Designing a minibinder against ribosomal protein bL9

The target is the bacterial large ribosomal subunit protein bL9.

Target sequence: MQIILRTDFESLGKVGDLVTVKPGYARNFLIPRGIAFAANKSNLARLDQERKTLQMRDLKERRKAGDVYAQINGLRLLKAVQVGEEDRMFGAVTSSDIAELIKERGFEIDRRKIQLNEPIKHLGEFNIPVKLHREVVATVTVDVVPNV

Starting binder sequence: SQEEKDKRLIRRLLKKNVRFLRRMARRLLRELRRTGDRNVERRMRRLIRRHGRIMNRLMKRYGIPEEERREFERKLREIMREFLRKKREIERQ

Predicted complex (target, then binder):
């Protein structure tokens, strides 16, 4: 079954791509969630125009991501955390905490774009990827230091 | 500027770290008096070494002047020296 992607989907491709998938996957997951729409030959010209519109939107989003990249890539963020005896952290540093540190620098970033597999539970220096777009990934450095 | 904000935070943390290590030194000496725990010296050296390492790396990374870094290191050595002096006094009793 052929579909056109409405958004980037890492396993299939980028927005506007025409891809072939199993019909069940398209009908039960991709299409209902608005990730794709069905492509058929009776609608090819209309679908091509929709594809071009989606591709232009993606290019605009990529350009915006590039502007944000230039602003935040290489930022060094300082997070003082409460520690107990033997320097055990009380809690952890989360993607929300990192988003807040970036916000204090004047930049709004959706915390879901911060690629943190698990909260930071140790003191030290951490390089954190920020996926602004499929093709645009910035890196920020977080220094997690004791606030005793 | 953000650079100056970071340096102010680091300087506050340096003062807090000195106070914290002094507090821990007193706590370990009380523990020695109460229980005779002979590991208090090893534990104090570990704390001083770890906090010294963390804060020195931070100070270098954020451009704290070498004079201030040496002052912090001197304070840590003073804390350890005073701790050892008091430890010996307790052990003589």
């Amino acid at each position: 079954m052929q579909i056109i992607l409405r958004t980037d989907f890492e396993s299939l491709g980028k927005v506007g791509d025409l891809v072939t998938v199993k019909p069940g996957y398209a009908r039960n997951f991709l299409i209902p969630r608005g990730i794709a729409f069905a492509a058929n030959k009776s609608n090819l010209a209309r679908l091509d125009q929709e594809r071009k519109t989606l591709q232009m939107r993606d290019l605009k989003e990529r350009r915006k991501a590039g502007d944000v990249y230039a602003q935040i890539n290489g930022l060094r963020l300082l997070k003082a955390v409460q520690v107990g005896e033997e320097d055990r952290m009380f809690g952890a540093v989360t993607s929300s905490d990192i988003a807040e540190l970036i916000k204090e620098r004047g930049f709004e970033i959706d915390r879901r774009k911060i690629q943190l597999n698990e909260p930071i539970k140790h003191l030290g220096e951490f390089n954190i990827p920020v996926k602004l777009h499929r093709e645009v990934v910035a890196t920020v450095t977080v220094d997690v230091v004791p606030n005793v | 500027s953000q650079e100056e904000k970071d340096k102010r935070l680091i300087r506050r943390l340096l003062k807090k770290n000195v106070r914290f290590l002094r507090r821990m030194a007193r706590r370990l000496l009380r523990e020695l008096r109460r229980t005779g725990d002979r590991n208090v010296e090893r534990r104090m050296r570990r704390l001083i070494r770890r906090h010294g390492r963390i804060m020195n790396r931070l100070m270098k990374r954020y451009g704290i002047p070498e004079e201030e870094r040496r002052e912090f290191e001197r304070k840590l050595r003073e804390i350890m020296r005073e701790f050892l002096r008091k430890k010996r006094e307790i052990e003589r009793q």

Every structure and binding outcome here is computed, and none is measured.

The first candidate makes the swaps F20V and R61W. In the starting binder, our working design, Phe20 on helix 1 rests against target Val148. Arg61 on helix 2 forms salt bridges with target Glu125 and Asp143, beside the like-charged Arg76. The change is predicted to hurt badly. No reliable bound arrangement emerges, so we can only infer that lost nonpolar bulk, lost charge pairing or both are responsible.

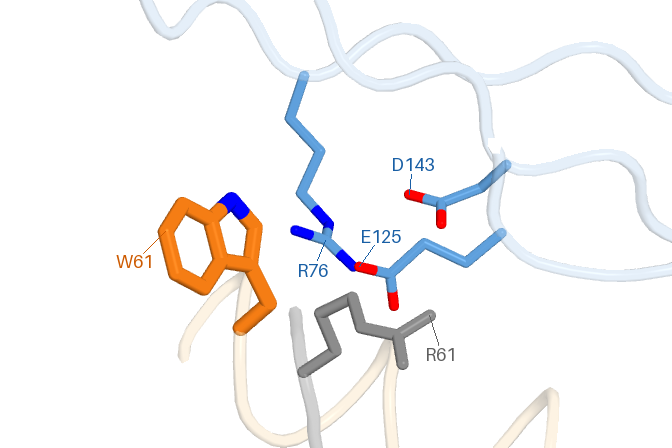
The R61W swap, with the old side chain gray, the new one orange, and target Arg76, Glu125 and Asp143 blue. In every panel, a dashed line is a polar contact in that particular model; only those that persist from model to model count as bonds in the text.

Next come Q2F and L9Y on helix 1, where Gln2 touches target Arg105 and Leu9 touches target Leu78. Predicted binding is worse than that of the working design. Both rings keep those partners, and Tyr9 also reaches target Ala80. Binder Leu13, however, loses Ala80 and Asn147, so the tyrosine may be crowding its neighbor.

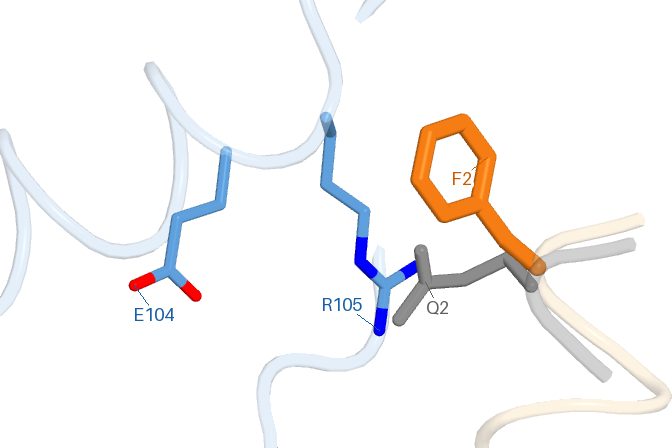
The Q2F swap beside target Glu104 and Arg105.

I10V and R27K alter helix 1, where Ile10 lies against target Leu78 and Arg27 pairs with target Glu85. This variant is expected to bind less avidly than the working design. Val10 and Lys27 only graze those partners. Both swaps preserve chemical character but shorten the side chain, suggesting that reach matters at one or both sites.

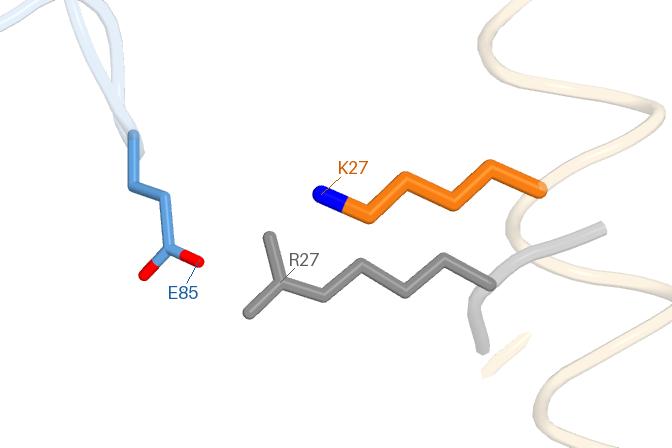
The R27K swap with target Glu85.

L13D and R23Y also fall on helix 1. Leu13 sits against target Ala80 and Asn147, while Arg23 only brushes target Val148. In the prediction, the change seems to hurt severely, and the binder has no dependable placement. Burying a charge where leucine packed is a plausible cost, though the swaps are not tested separately.

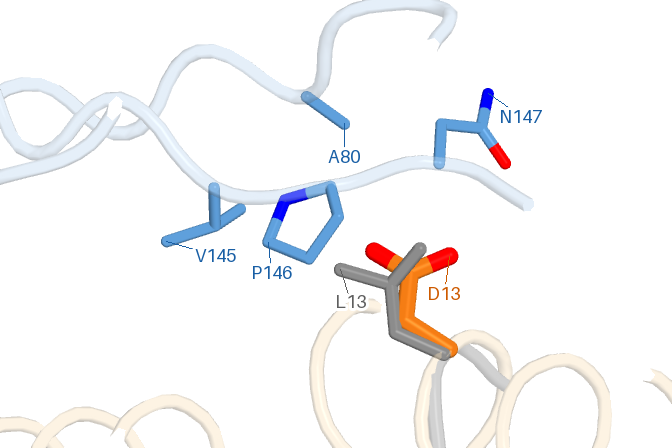
L13D overlaid on the working design's pose, with target Ala80, Val145, Pro146 and Asn147.

The next candidate combines L14A with Y62R. Leu14 on helix 1 has no lasting target contact, while Tyr62 on helix 2 leans on target Arg76 and hydrogen-bonds to Asp143. Computed binding is on par with that of the working design, which stays unchanged. Arg62 makes a salt bridge to Asp143 and a hydrogen bond to the target's Leu77 backbone, but repulsion from Arg76 may offset these gains.

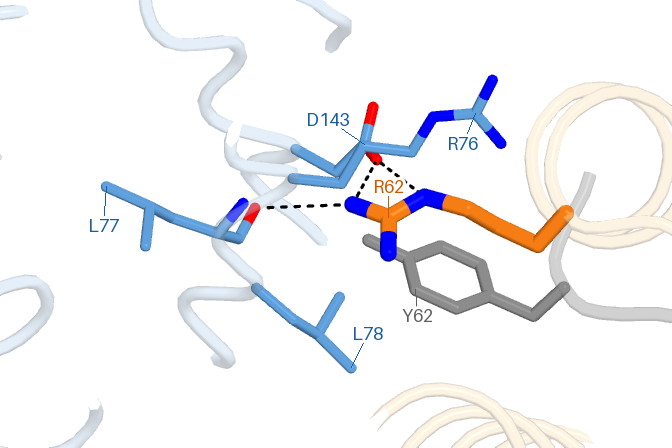
Y62R among target Arg76, Leu77, Leu78 and Asp143.

F20V now appears with I54V. Phe20 contacts target Val148, and Ile54 on helix 2 contacts target Pro146. The variant is predicted to bind far less avidly than the working design. There is no trustworthy complex to inspect. Both candidates carrying Val20 end this way, which casts suspicion on it without isolating it.

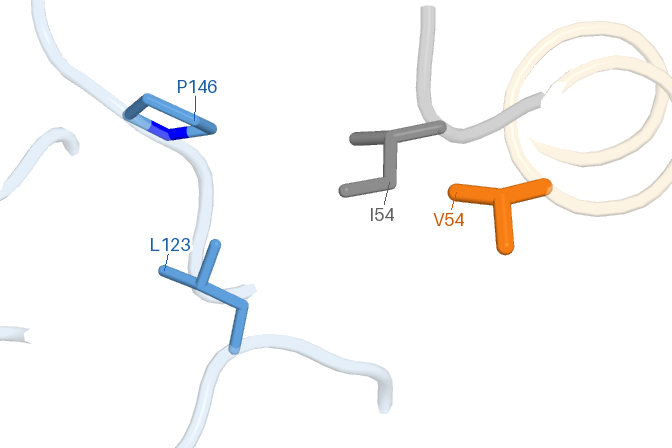
I54V near target Leu123 and Pro146.

H51F and Y62E change helix 2. His51 hydrogen-bonds to target Asp87 and touches Pro146, while Tyr62 engages target Arg76 and Asp143. As modelled, the change seems to hurt. Phe51 touches Asp87, Pro146 and target Val148 but cannot make the hydrogen bond. Glu62 holds no stable contact, perhaps because Asp143 repels it.

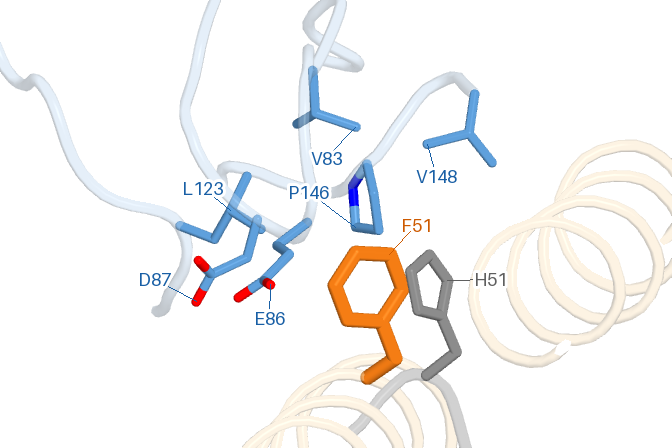
H51F with target residues including Asp87, Pro146 and Val148.

R50V and I54Y lie on the same helix, where Arg50 forms a salt bridge with target Asp87 and Ile54 meets target Pro146. Modelled binding is weaker than that of the working design. Val50 still touches Asp87, without the charge pairing, and Tyr54 adds contact with target Leu123. The missing salt bridge or an awkward fit of the ring could be the cost.

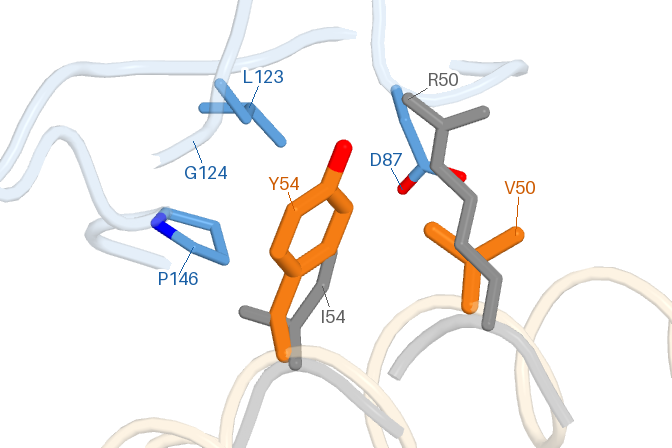
R50V and I54Y with target Asp87, Leu123, Gly124 and Pro146.

Now consider D6G with H51F. Asp6 on helix 1 forms a salt bridge with target Arg105, and His51 hydrogen-bonds to target Asp87. This variant is expected to bind much less avidly than the working design. Both polar links vanish, and binder Gln2, Leu13 and Ile54 lose packing contacts. Glycine may also loosen the helix, compounding any cost of Phe51.

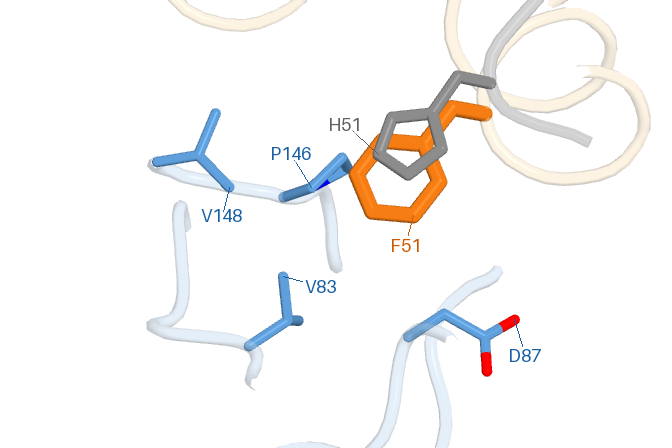
H51F beside target Val83, Asp87, Pro146 and Val148.

L13F and R23P replace the leucine against target Ala80 and Asn147 and the arginine skimming target Val148. The change is predicted to do great harm, and no convincing bound position is found. Proline tends to break a helix, and phenylalanine may be too bulky here, so either could be responsible.

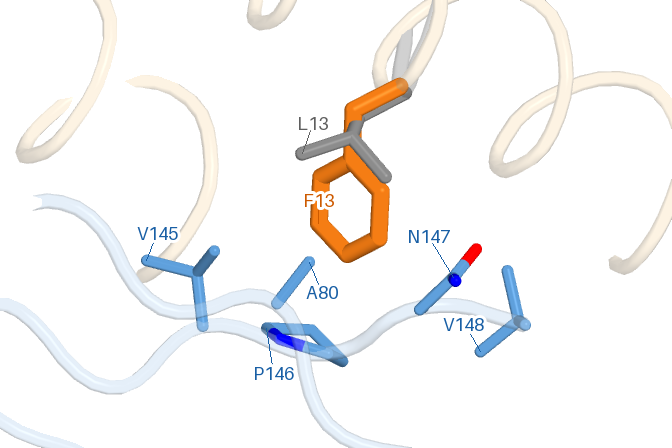
L13F overlaid on the working design's pose, near target Ala80, Asn147 and Val148.

F20W and L28F enlarge side chains on helix 1. Phe20 rests on target Val148, while Leu28 has no regular partner on the target. Predicted binding is better than that of the working design, so both swaps are carried forward. Trp20 still rests on Val148, and Phe28 stays out of contact, so the contacts alone do not explain the gain. A broader ring may cover Val148 better, which would fit the poor results with valine at position 20.

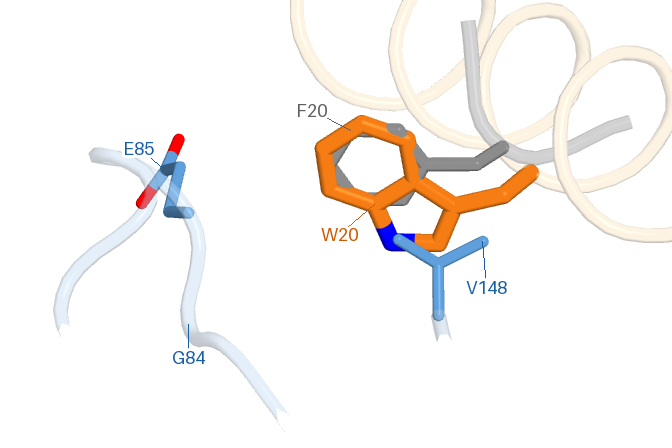
F20W with target Gly84, Glu85 and Val148.

M55L and L58A follow on helix 2. Met55 makes no persistent target contact, and Leu58 lies against target Leu78 and Val145. The variant is expected to bind more avidly than the working design, and these swaps are kept too. Leu55 now meets target Pro146, while Ala58 hardly reaches Val145. Binder Asn17 gains a hydrogen bond to the Pro146 backbone and touches target Val148. Together the swaps may let the helices settle more snugly, although binder Ile54 gives up Pro146.

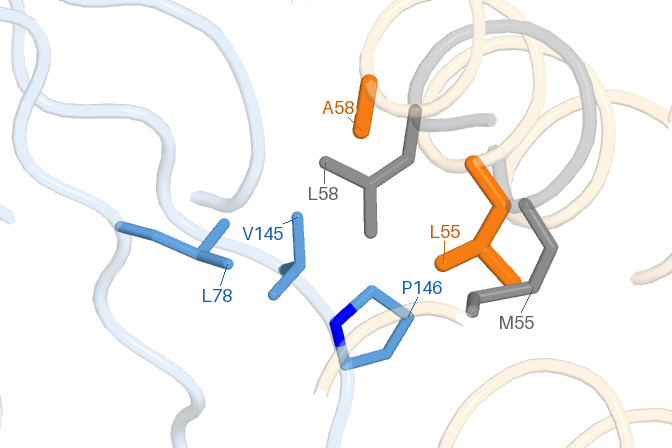
M55L and L58A with target Leu78, Val145 and Pro146.

Q2E and K16F return to helix 1. Gln2 touches target Arg105, while Lys16 hydrogen-bonds to target Asn147 and lies along Val148. The change seems to hurt predicted binding. Glu2 touches Arg105 without forming a salt bridge, and Phe16 makes only glancing contact with Asn147 and Val148. Losing the lysine's interactions is a plausible cause.

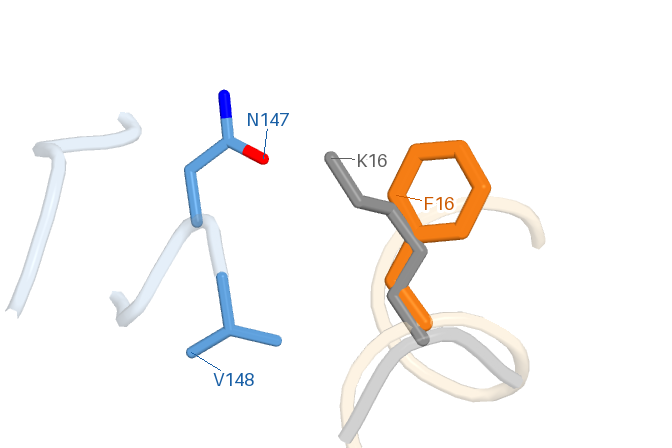
K16F beside target Asn147 and Val148.

R38K alters a binder loop residue with no settled target contact, and R50L replaces the arginine paired with target Asp87. Computed binding matches that of the working design, and neither swap is kept. Leu50 lies against Asp87 and target Leu123. This added packing, which Val50 lacked, may make up for the salt bridge.

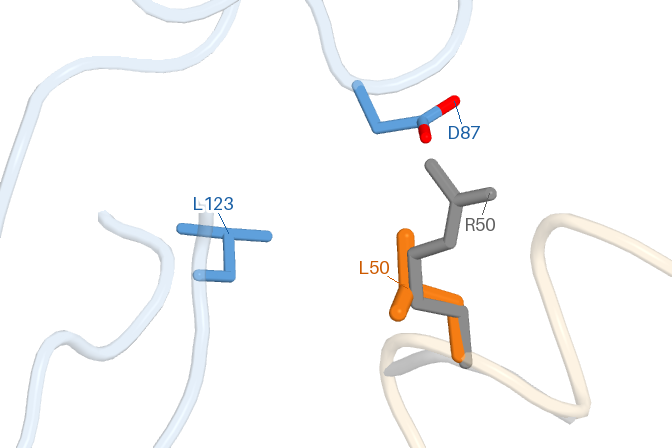
R50L with target Asp87 and Leu123.

Another candidate joins E31R to I54V. Glu31 on helix 1 has no consistent target partner, and Ile54 now contacts target Leu123 and Val145. The variant is predicted to bind about as well as the working design, which is retained. Arg31 pairs with target Glu85, and Val54 keeps its partners and adds target Gly124, but binder Leu13 loses target Ala80. Gains and losses may cancel. The apparent tolerance of Val54 adds to the earlier suspicion of F20V.

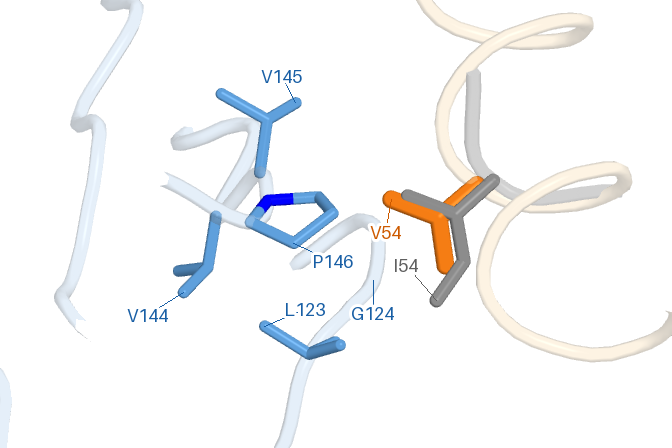
I54V among target residues including Leu123, Gly124 and Val145.

The best design overall carries F20W, L28F, M55L and L58A. It is predicted to bind far better than the starting binder, with a confidently modelled interface.

Final binder sequence: SQEEKDKRLIRRLLKKNVRWLRRMARRFLRELRRTGDRNVERRMRRLIRRHGRILNRAMKRYGIPEEERREFERKLREIMREFLRKKREIERQ

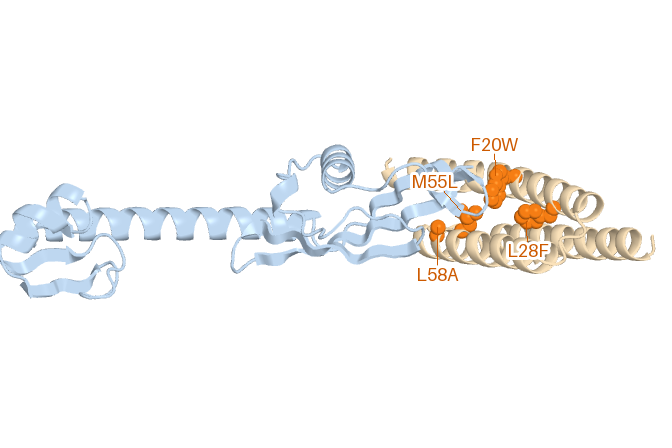
The whole final complex, with the target pale blue, the binder pale orange and side chains that differ from the start as orange spheres.

The predictions favor a binder that covers the target's nonpolar strand and loop residues with well-sized side chains. On helix 1, that means Leu9 and Ile10 against target Leu78, Leu13 against Ala80, and a large aromatic at position 20 over Val148. On helix 2, it means an aliphatic residue at 54 near target Leu123 and Val145, and Leu55 on Pro146 combined with a small residue at 58.

Around this core, they favor matched polar partners. Binder Asp6 pairs with target Arg105, Lys16 with Asn147, Asn17 with the Pro146 backbone, Arg27 with Glu85, His51 with Asp87, and Arg61 with Glu125 and Asp143. Binder position 50 appears to accept arginine or leucine, and 62 tyrosine or arginine.

The swaps to avoid appear to be those that shrink position 20, put charge or a ring at 13, place an acid at 62, shorten 10 or 27, remove hydrogen bonding at 16 or 51, or introduce helical glycine or proline. Because every candidate carries paired swaps, these single-position lessons remain inferences.